Target, a bacterial four-helix bundle protein: MGNGEWAVGGDRPHERLDAWQQGTLLVKAIYGLSAGFPAEERFGLTQQMRRAAVSIPSNLAEGSARNGAREYAHFISVARGSLAELTTQIQIARMLGHLDDTTEILTLTDHVGRLLTGLHRKWSAQ

Starting binder, an antibody Fv: VH: EVQLVESGGGLVQPGGSLRLSCAASGFNFEIYEIHWVRQAPGKGLEWVAATVPEEGATTYADSVKGRFTISADTSKNTAYLQMNSLRAEDTAVYYCAREGDDDSGYFAYWGQGTLVTVSS VL: DIQMTQSPSSLSASVGDRVTITCRASQSISNFLAWYQQKPGKAPKLLIYSASSLQSGVPSRFSGSRSGTDFTLTISSLQPEDFATYYCQQTYNGYTFGQGTKVEIK

Predicted starting complex, target first:
């Protein structure tokens, strides 16, 4: 059974989260889109976008594994910051001509954003 | 099986030039990030530069920008570090390193290092 | 620029001790942190990547963990071959190393 095939309700707590699942799909999408970027972006936008994307599910996994509500809310907040960074970078990549149609990827970032906001509100209320 | 062998170190005067080589084997040289990392005597590690041989992308530490040039020759499976306008603070063991397989930027393989001494 | 502050700069310990070394990033670096071991006259050796993943061939007494921007390397039971200098490295943006921690036999 492959990790990318997890359904809601996997074995580990963070793998049951819609936000984590959609975050991992976002990572896959960003790696796919950035593979076509010019070579001069390898250590620039390509690397930065991939790092920001990976940070989203990674922070959710870390926060869910070993925290109380306040610590978990903090990790969720960091994931939201990474999503904002990534969203800006997608728009910059379009402005620079590295991406043409960003509708699908920005729809996915909006979806992850709504999930992260809901999760953050839940754990911030303690 | 992955091997990286540095060469070209030696004694050079301030303001001089030196070219280091990193001969690679045991992997597809063209597609992996190759990095130079240096260590001054008795000091810690300092990242210097990186390239991807096939793509030709490069990046440099601020301390060496404009003085050092990283390059690669894919027909020889060899990366190079051209060092110009050398200063005493460039004295160090220079290591060649290769990234790991999962694109997280860590250095899974290292050469043995080559010593560069910049002294008048 | 991301600074990595490593502590302590040195420590003395006995065989069998639990040893912890801490590295703090000046900003969030997610899990983009590696740990290296270096013995005198030798190249560094990767121990831990992605903050907590153990490199192949590294003994299981080594582990890495993260709390926010604080990262910890733990050696659960120090062995004679573990006396070395340890470095962390962030790889989120750039490739910055910590200053190193020398682990000496008591």
């Amino acid at each position: 059974m492959g990790n990318g095939e997890w359904a809601v309700g996997g074995d580990r707590p963070h793998e049951r989260l819609d936000a984590w699942q959609q975050g991992t799909l976002l990572v896959k999408a960003i790696y796919g889109l950035s593979a076509g970027f010019p070579a001069e972006e390898r250590f620039g936008l390509t690397q930065q976008m991939r790092r920001a994307a990976v940070s989203i599910p990674s922070n959710l996994a870390e926060g869910s594994a070993r925290n109380g509500a306040r610590e978990y809310a903090h990790f969720i907040s960091v994931a939201r910051g990474s999503l904002a960074e990534l969203t800006t970078q997608i728009q910059i990549a379009r402005m620079l001509g590295h991406l043409d149609d960003t509708t699908e990827i920005l729809t996915l970032t909006d979806h992850v954003g709504r999930l992260l906001t809901g999760l953050h509100r839940k754990w911030s209320a303690q | 099986e992955v091997q990286l062998v540095e060469s070209g170190g030696g004694l050079v005067q301030p303001g001089g030039s030196l070219r280091l080589s990193c001969a690679a084997s045991g992997f597809n040289f063209e597609i992996y990030e190759i990095h130079w990392v240096r260590q001054a005597p008795g000091k810690g590690l300092e990242w210097v530069a990186a390239t991807v041989p096939e793509e030709g992308a490069t990046t440099y530490a601020d301390s060496v920008k404009g003085r050092f040039t990283i390059s690669a020759d894919t027909s020889k499976n060899t990366a190079y570090l051209q060092m110009n306008s050398l200063r005493a603070e460039d004295t160090a063991v220079y290591y060649c390193a290769r990234e790991g397989d999962d694109d997280s930027g860590y250095f899974a393989y290292w050469g043995q290092g080559t010593l560069v001494t910049v002294s008048s | 620029d991301i600074q990595m502050t490593q502590s302590p700069s040195s420590l003395s310990a006995s065989v069998g001790d639990r040893v912890t070394i801490t590295c703090r990033a000046s900003q969030s670096i997610s899990n983009f942190l590696a740990w290296y071991q270096q013995k005198p006259g030798k190249a560094p050796k990767l121990l831990i990547y992605s903050a907590s993943s153990l490199q192949s061939g590294v003994p299981s007494r080594f582990s890495g963990s993260r709390s926010g921007t604080d990262f910890t390397l733990t050696i659960s039971s120090l062995q004679p071959e573990d006396f070395a200098t340890y470095y962390c490295q962030q790889t989120y943006n750039g490739y910055t190393f910590g200053q190193g921690t020398k682990v000496e036999i008591k």

The site is mostly helical and rich in arginine. The heavy chain surrounds Arg42 and Phe43 and reaches Tyr31 and Arg50, while the light chain covers Gln47, Arg51, Val54, Ser55 and Glu85, with a framework residue extending to Asn59 and Glu62. Antibody residues carry the prefix H: or L: and are numbered sequentially along each chain; target residues have no prefix. All structures and binding effects described here come from computation rather than experiment.

What happens when H:Asp103Gln and H:Ser104His are made in CDR-H3? H:Asp103 hydrogen-bonds to Tyr31, forms a salt bridge with Arg50 and has a backbone hydrogen bond with Arg51. H:Ser104 only grazes Arg51.

Prediction: The design ranks far below the starting sequence, with no dependable binding pose. Losing a negative charge among arginines is a plausible cause, though the histidine could also contribute.

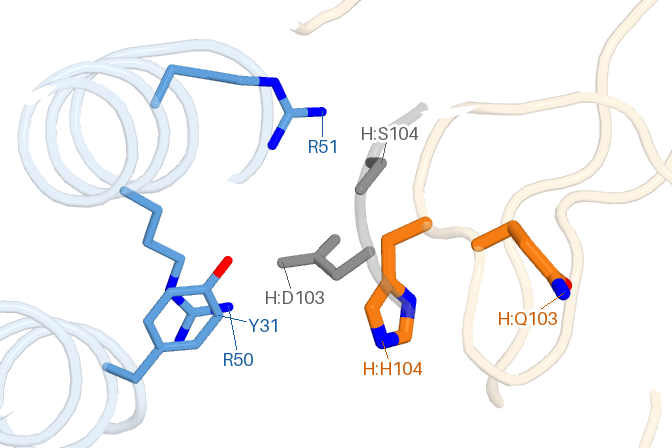
H:Asp103Gln and H:Ser104His near Tyr31, Arg50 and Arg51, with old side chains in gray, new ones in orange and target residues in blue. These views use one predicted model apiece and draw its polar contacts as dashes; the text goes by what most predictions agree on, which may be fewer bonds.

How do H:Pro53Val and H:Gly56Asp fare in CDR-H2? Neither original residue is in steady contact with the target.

Prediction: This design outperforms the start by a wide margin in silico and becomes the parent sequence, on which further changes are built. H:Val53 still touches nothing consistently, and H:Asp56 just brushes Ala39. Elsewhere, H:Val52 stops packing against Arg42 and H:Asp103 loses its salt bridge with Arg50. The contacts do not explain the gain. Replacing a proline and a glycine may alter the loop's preferred shape, but neither change can be credited alone.

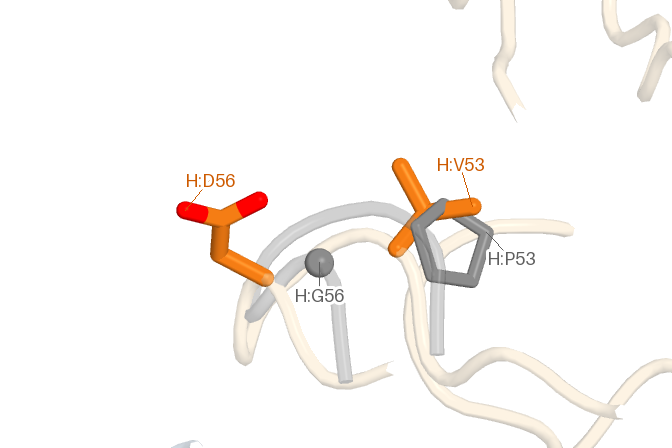
H:Pro53Val and H:Gly56Asp, with no target residue near enough to draw.

What about H:Gly105Trp together with L:Tyr92Phe? H:Gly105 lightly touches Arg51. L:Tyr92, in CDR-L3, lies against Arg51 and Glu85 and hydrogen-bonds to the latter.

Prediction: The pair ranks much lower than the parent sequence, and its placement on the target is uncertain. Tryptophan may be too large for the glycine's space, and phenylalanine lacks the hydroxyl that suits Glu85. Either could be responsible.

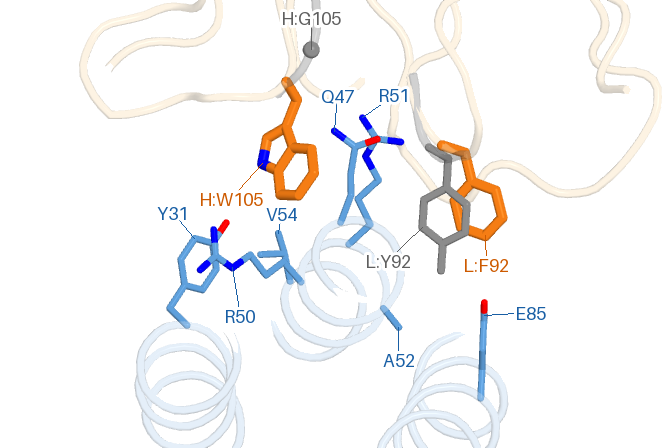
H:Gly105Trp and L:Tyr92Phe among target residues including Tyr31, Arg50, Arg51 and Glu85.

What is the effect of H:Ser104Val with L:Asn93Gly? The serine skims Arg51, and the asparagine rests against Gln48.

Prediction: The design underperforms in silico, and the antibody adopts a different pose. H:Val104 now meets Leu115, Gly118 and Leu119, outside the original site, while L:Gly93 has no lasting contact. These hydrophobic contacts come with the relocation, so they say little about how valine would fit beside Arg51.

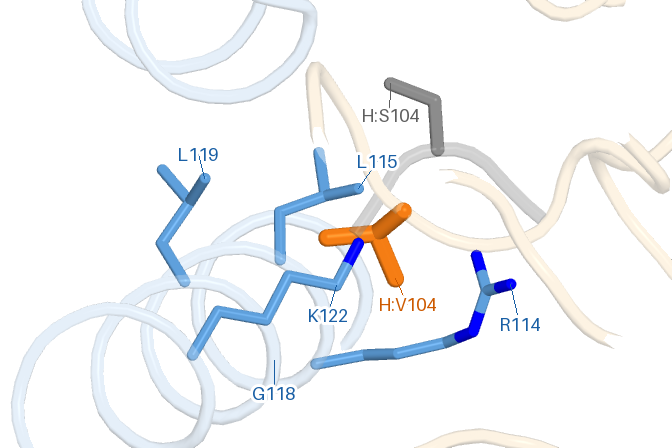
H:Ser104Val with target residues Arg114, Leu115, Gly118, Leu119 and Lys122.

Where do H:Asp56Asn and L:Phe32Leu leave the design? H:Asp56 makes only glancing contact with Ala39, whereas L:Phe32, in CDR-L1, packs against Arg51 and Val54.

Prediction: It ranks far lower, and no reliable pose emerges. An aromatic ring offers a broad face to an arginine side chain, which leucine cannot reproduce. That may be the larger loss, although the charge removed from CDR-H2 could matter too.

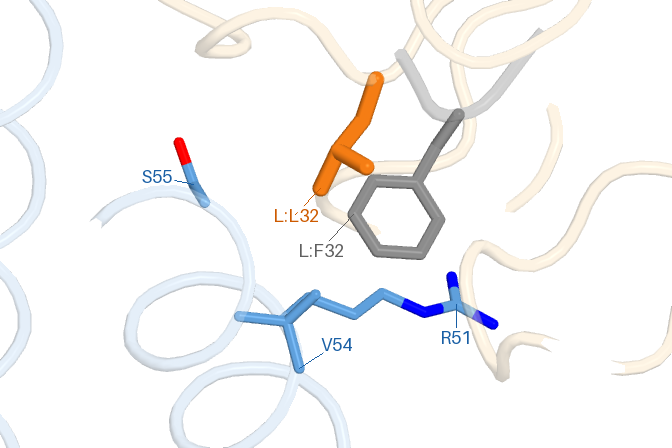
L:Phe32Leu beside Arg51, Val54 and Ser55.

How does the antibody respond to H:Ala57Pro and H:Ser104Leu? H:Ala57 sits against Arg42 and Phe43 in CDR-H2, and H:Ser104 is at the fringe of Arg51.

Prediction: This combination underperforms badly in silico, without a well-defined complex. Proline restricts the backbone and removes its amide hydrogen, which could distort a loop lying directly on the target. This design alone cannot separate that effect from the leucine's.

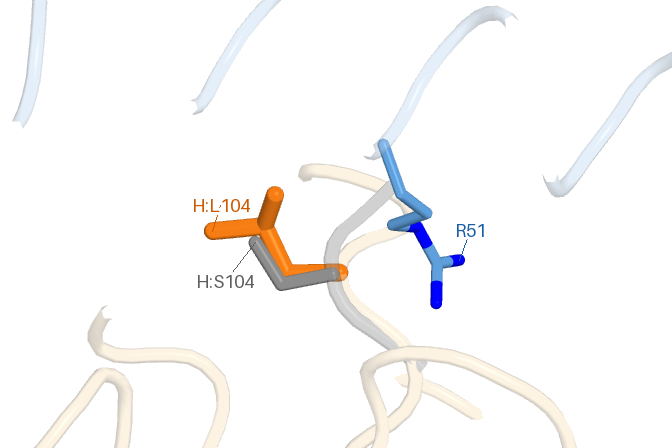
H:Ser104Leu next to Arg51.

What does L:Phe32Ile do on its own? The ring being replaced covers Arg51 and Val54.

Prediction: The design ranks well below the parent sequence. The pose shifts, placing L:Ile32 against Gln22 and His111. As a single change, it suggests that hydrophobicity is not enough here, and that the flat ring helps hold the antibody over Arg51.

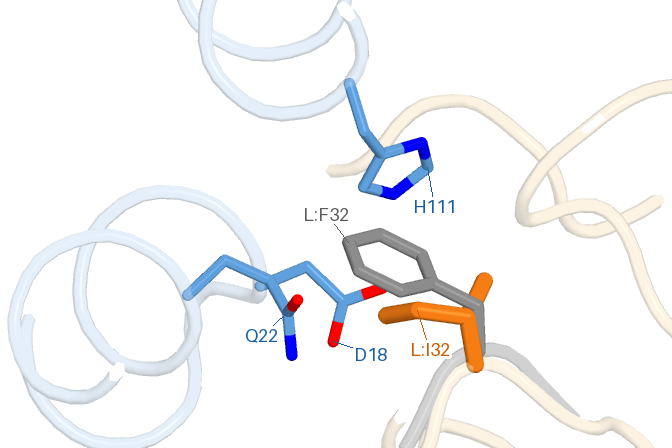
L:Phe32Ile with target residues Asp18, Gln22 and His111.

And L:Thr91Ile, in CDR-L3? The threonine takes part in a backbone hydrogen bond with Arg51.

Prediction: This one also ranks much lower. L:Ile91 keeps that bond and adds packing against Arg51, but H:Asp103 loses its hydrogen bond to Tyr31. The larger, nonpolar side chain may disturb the arrangement of the two CDR3 loops around the arginine. Extra contact at one position can evidently accompany a poorer predicted interface.

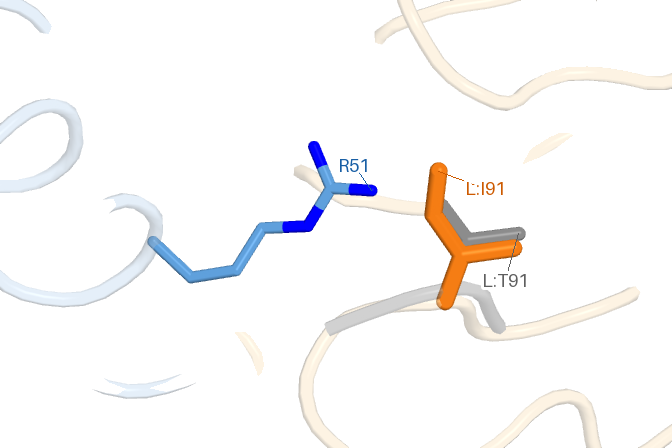
L:Thr91Ile beside Arg51.

What follows from pairing L:Thr91Glu with L:Tyr95Phe? L:Thr91 has its backbone bond with Arg51, while L:Tyr95 packs against Phe43 and hydrogen-bonds to Gln47.

Prediction: The design underperforms sharply in silico and has no convincing pose. Glutamate might seem a natural partner for Arg51, but like isoleucine it may be too large for this position. Phenylalanine also removes the hydroxyl available to Gln47, so the cause remains ambiguous.

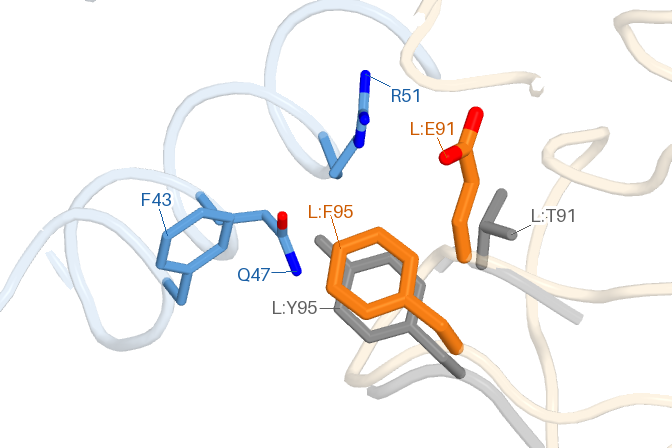
L:Thr91Glu and L:Tyr95Phe with Phe43, Gln47 and Arg51.

How does H:Gly105Ile perform alone? The glycine has only a faint contact with Arg51.

Prediction: It ranks far beneath the parent sequence, with the binding pose left unresolved. Both bulky replacements at H:105 have now fared poorly, this one without a second change. The loop probably needs either the empty space or the backbone freedom that glycine provides.

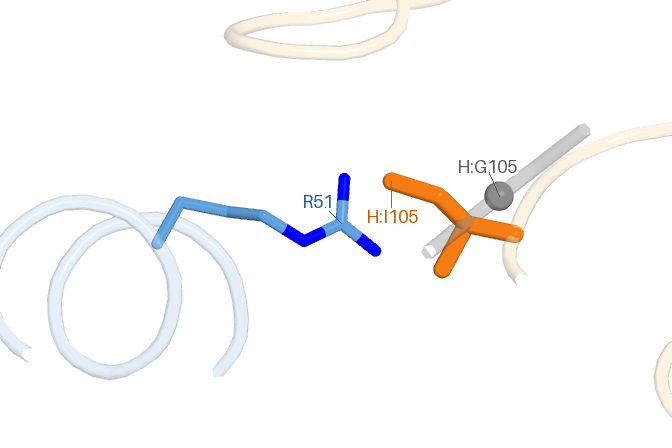
H:Gly105Ile near Arg51.

What if L:Phe32Leu is combined with L:Tyr95Leu? The first ring lies on Arg51 and Val54; the second lies on Phe43 and belongs to a residue that hydrogen-bonds to Gln47.

Prediction: The ranking is again much lower, and no pose is trustworthy. Leucine preserves hydrophobic character at both positions but supplies neither a flat face nor a hydroxyl, which likely costs the light chain much of its fit.

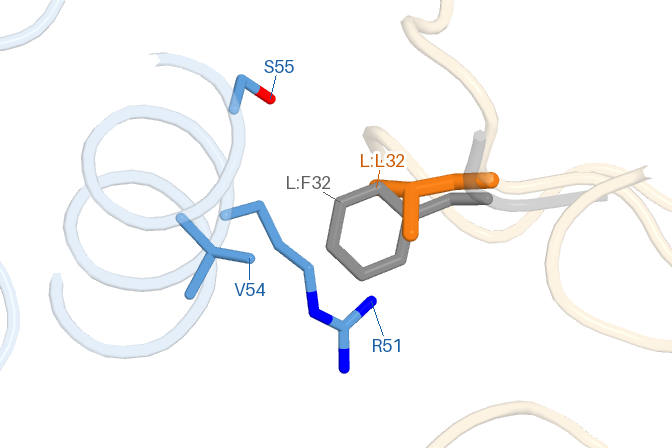
L:Phe32Leu alongside Arg51, Val54 and Ser55.

How do L:Phe32Tyr and L:Tyr95Ile compare? Here too, the original residues cover Arg51 and Val54, and Phe43 and Gln47, respectively.

Prediction: The design ranks lower than the parent sequence. L:Tyr32 stays against Arg51 but no longer packs on Val54, and L:Ile95 has no consistent contact. L:Asn93 gains a hydrogen bond to Gln48. The drop is smaller than with the two leucines, which fits a preference for an aromatic ring at L:32, while the contacts lost at L:95 may account for part of the deficit.

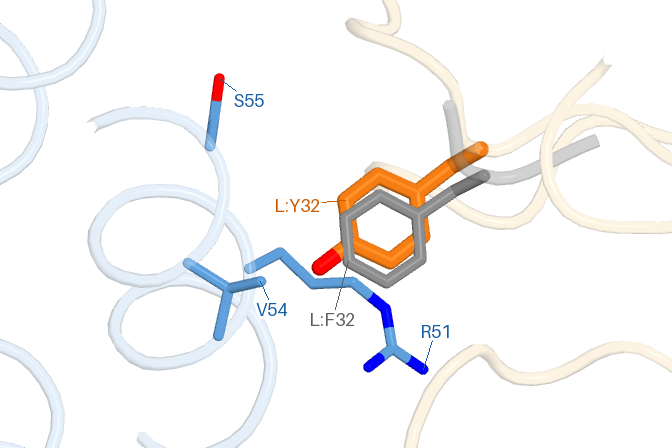
L:Phe32Tyr with Arg51, Val54 and Ser55.

What does the charge reversal H:Glu54Lys do in CDR-H2? The glutamate has no steady contact with the target.

Prediction: The design outperforms the parent sequence in silico and takes its place. H:Lys54 makes no steady contact either, so the interface offers no direct explanation. One possibility is that lysine eases repulsion within the loop, where H:Glu55 and H:Asp56 follow immediately.

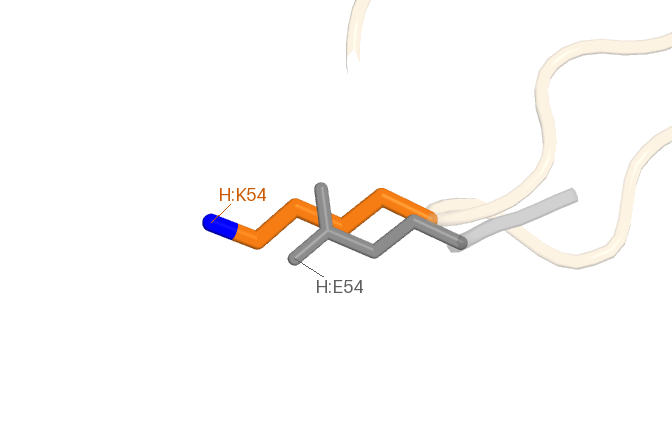
H:Glu54Lys, with no target residue within drawing range.

What comes of H:Thr59Phe? The threonine packs against Phe43.

Prediction: The design ranks far below the new parent sequence and cannot be placed reliably on the target. Two phenylalanines can stack well, but Phe43 is already surrounded by antibody residues, and there is probably no room for another ring.

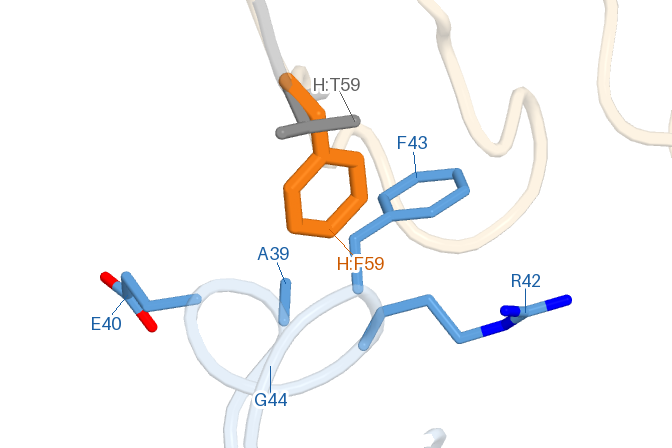
H:Thr59Phe near Ala39, Glu40, Arg42, Phe43 and Gly44.

How do H:Gly100Ala and H:Ser104Leu work together in CDR-H3? H:Gly100 has no regular target contact, and H:Ser104 only grazes Arg51.

Prediction: This design ranks higher and becomes the parent sequence. H:Leu104 packs against Val54 and forms a backbone hydrogen bond with Arg51, while H:Ala100 stays clear of the target. H:Asp103 gains a salt bridge with Arg42 and L:Phe32 now reaches Ser55, although L:Arg66 loses a backbone hydrogen bond to the target's Arg66. Leucine plausibly suits the hydrophobic Val54, and alanine may steady the loop, but their contributions are not separated. The result does cast more suspicion on the proline in the earlier pairing of H:Ala57Pro with this leucine.

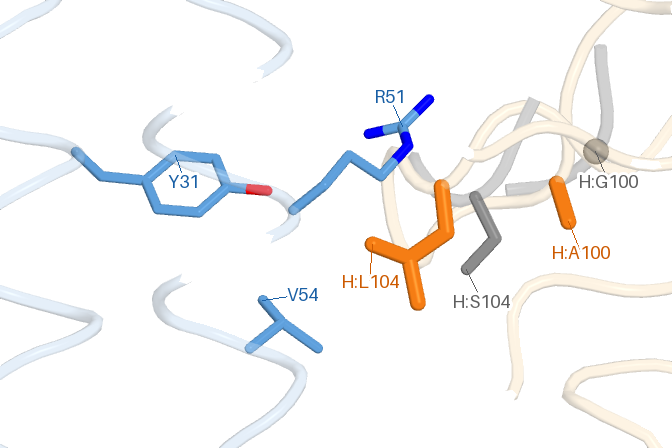
H:Gly100Ala and H:Ser104Leu with Tyr31, Arg51 and Val54.

That design is the best overall, ranking far above the start with a confidently predicted interface. It carries H:Pro53Val, H:Glu54Lys, H:Gly56Asp, H:Gly100Ala and H:Ser104Leu, and its light chain is unchanged.

Final sequence: VH: EVQLVESGGGLVQPGGSLRLSCAASGFNFEIYEIHWVRQAPGKGLEWVAATVVKEDATTYADSVKGRFTISADTSKNTAYLQMNSLRAEDTAVYYCAREADDDLGYFAYWGQGTLVTVSS VL: DIQMTQSPSSLSASVGDRVTITCRASQSISNFLAWYQQKPGKAPKLLIYSASSLQSGVPSRFSGSRSGTDFTLTISSLQPEDFATYYCQQTYNGYTFGQGTKVEIK

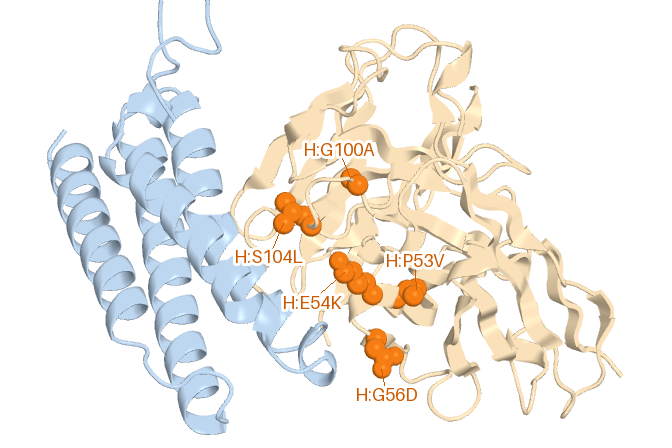
The final complex, with the target in pale blue, the binder in pale orange and side chains that differ from the start as orange spheres.

The predictions favor a binder built around Arg42, Phe43 and Arg51. Arg42 takes acidic partners at H:Glu33, H:Glu55 and H:Asp103, the last also hydrogen-bonding to Tyr31. Phe43 suits compact neighbors at H:Ala50, H:Ala57 and H:Thr59. Arg51 is held by the aromatic rings of L:Phe32 and L:Tyr92 and by backbone hydrogen bonds involving H:Asp103, H:Leu104 and L:Thr91, with the leucine also covering Val54. Around this core, the favored design keeps polar groups: L:Tyr92 for Glu85, L:Tyr95 for Gln47, L:Ser30 for Ser55 and Asn59, and L:Arg66 for Asn59 and Glu62.

Single changes argue most clearly against added bulk at H:59, H:105 and L:91, and against an aliphatic replacement for L:Phe32. Paired changes suggest, less firmly, avoiding proline at H:57 and preserving H:Asp103 and both CDR-L3 tyrosines. The predicted room for improvement lies in heavy-chain loop positions that begin with little or no target contact, provided H:Gly105 is left alone.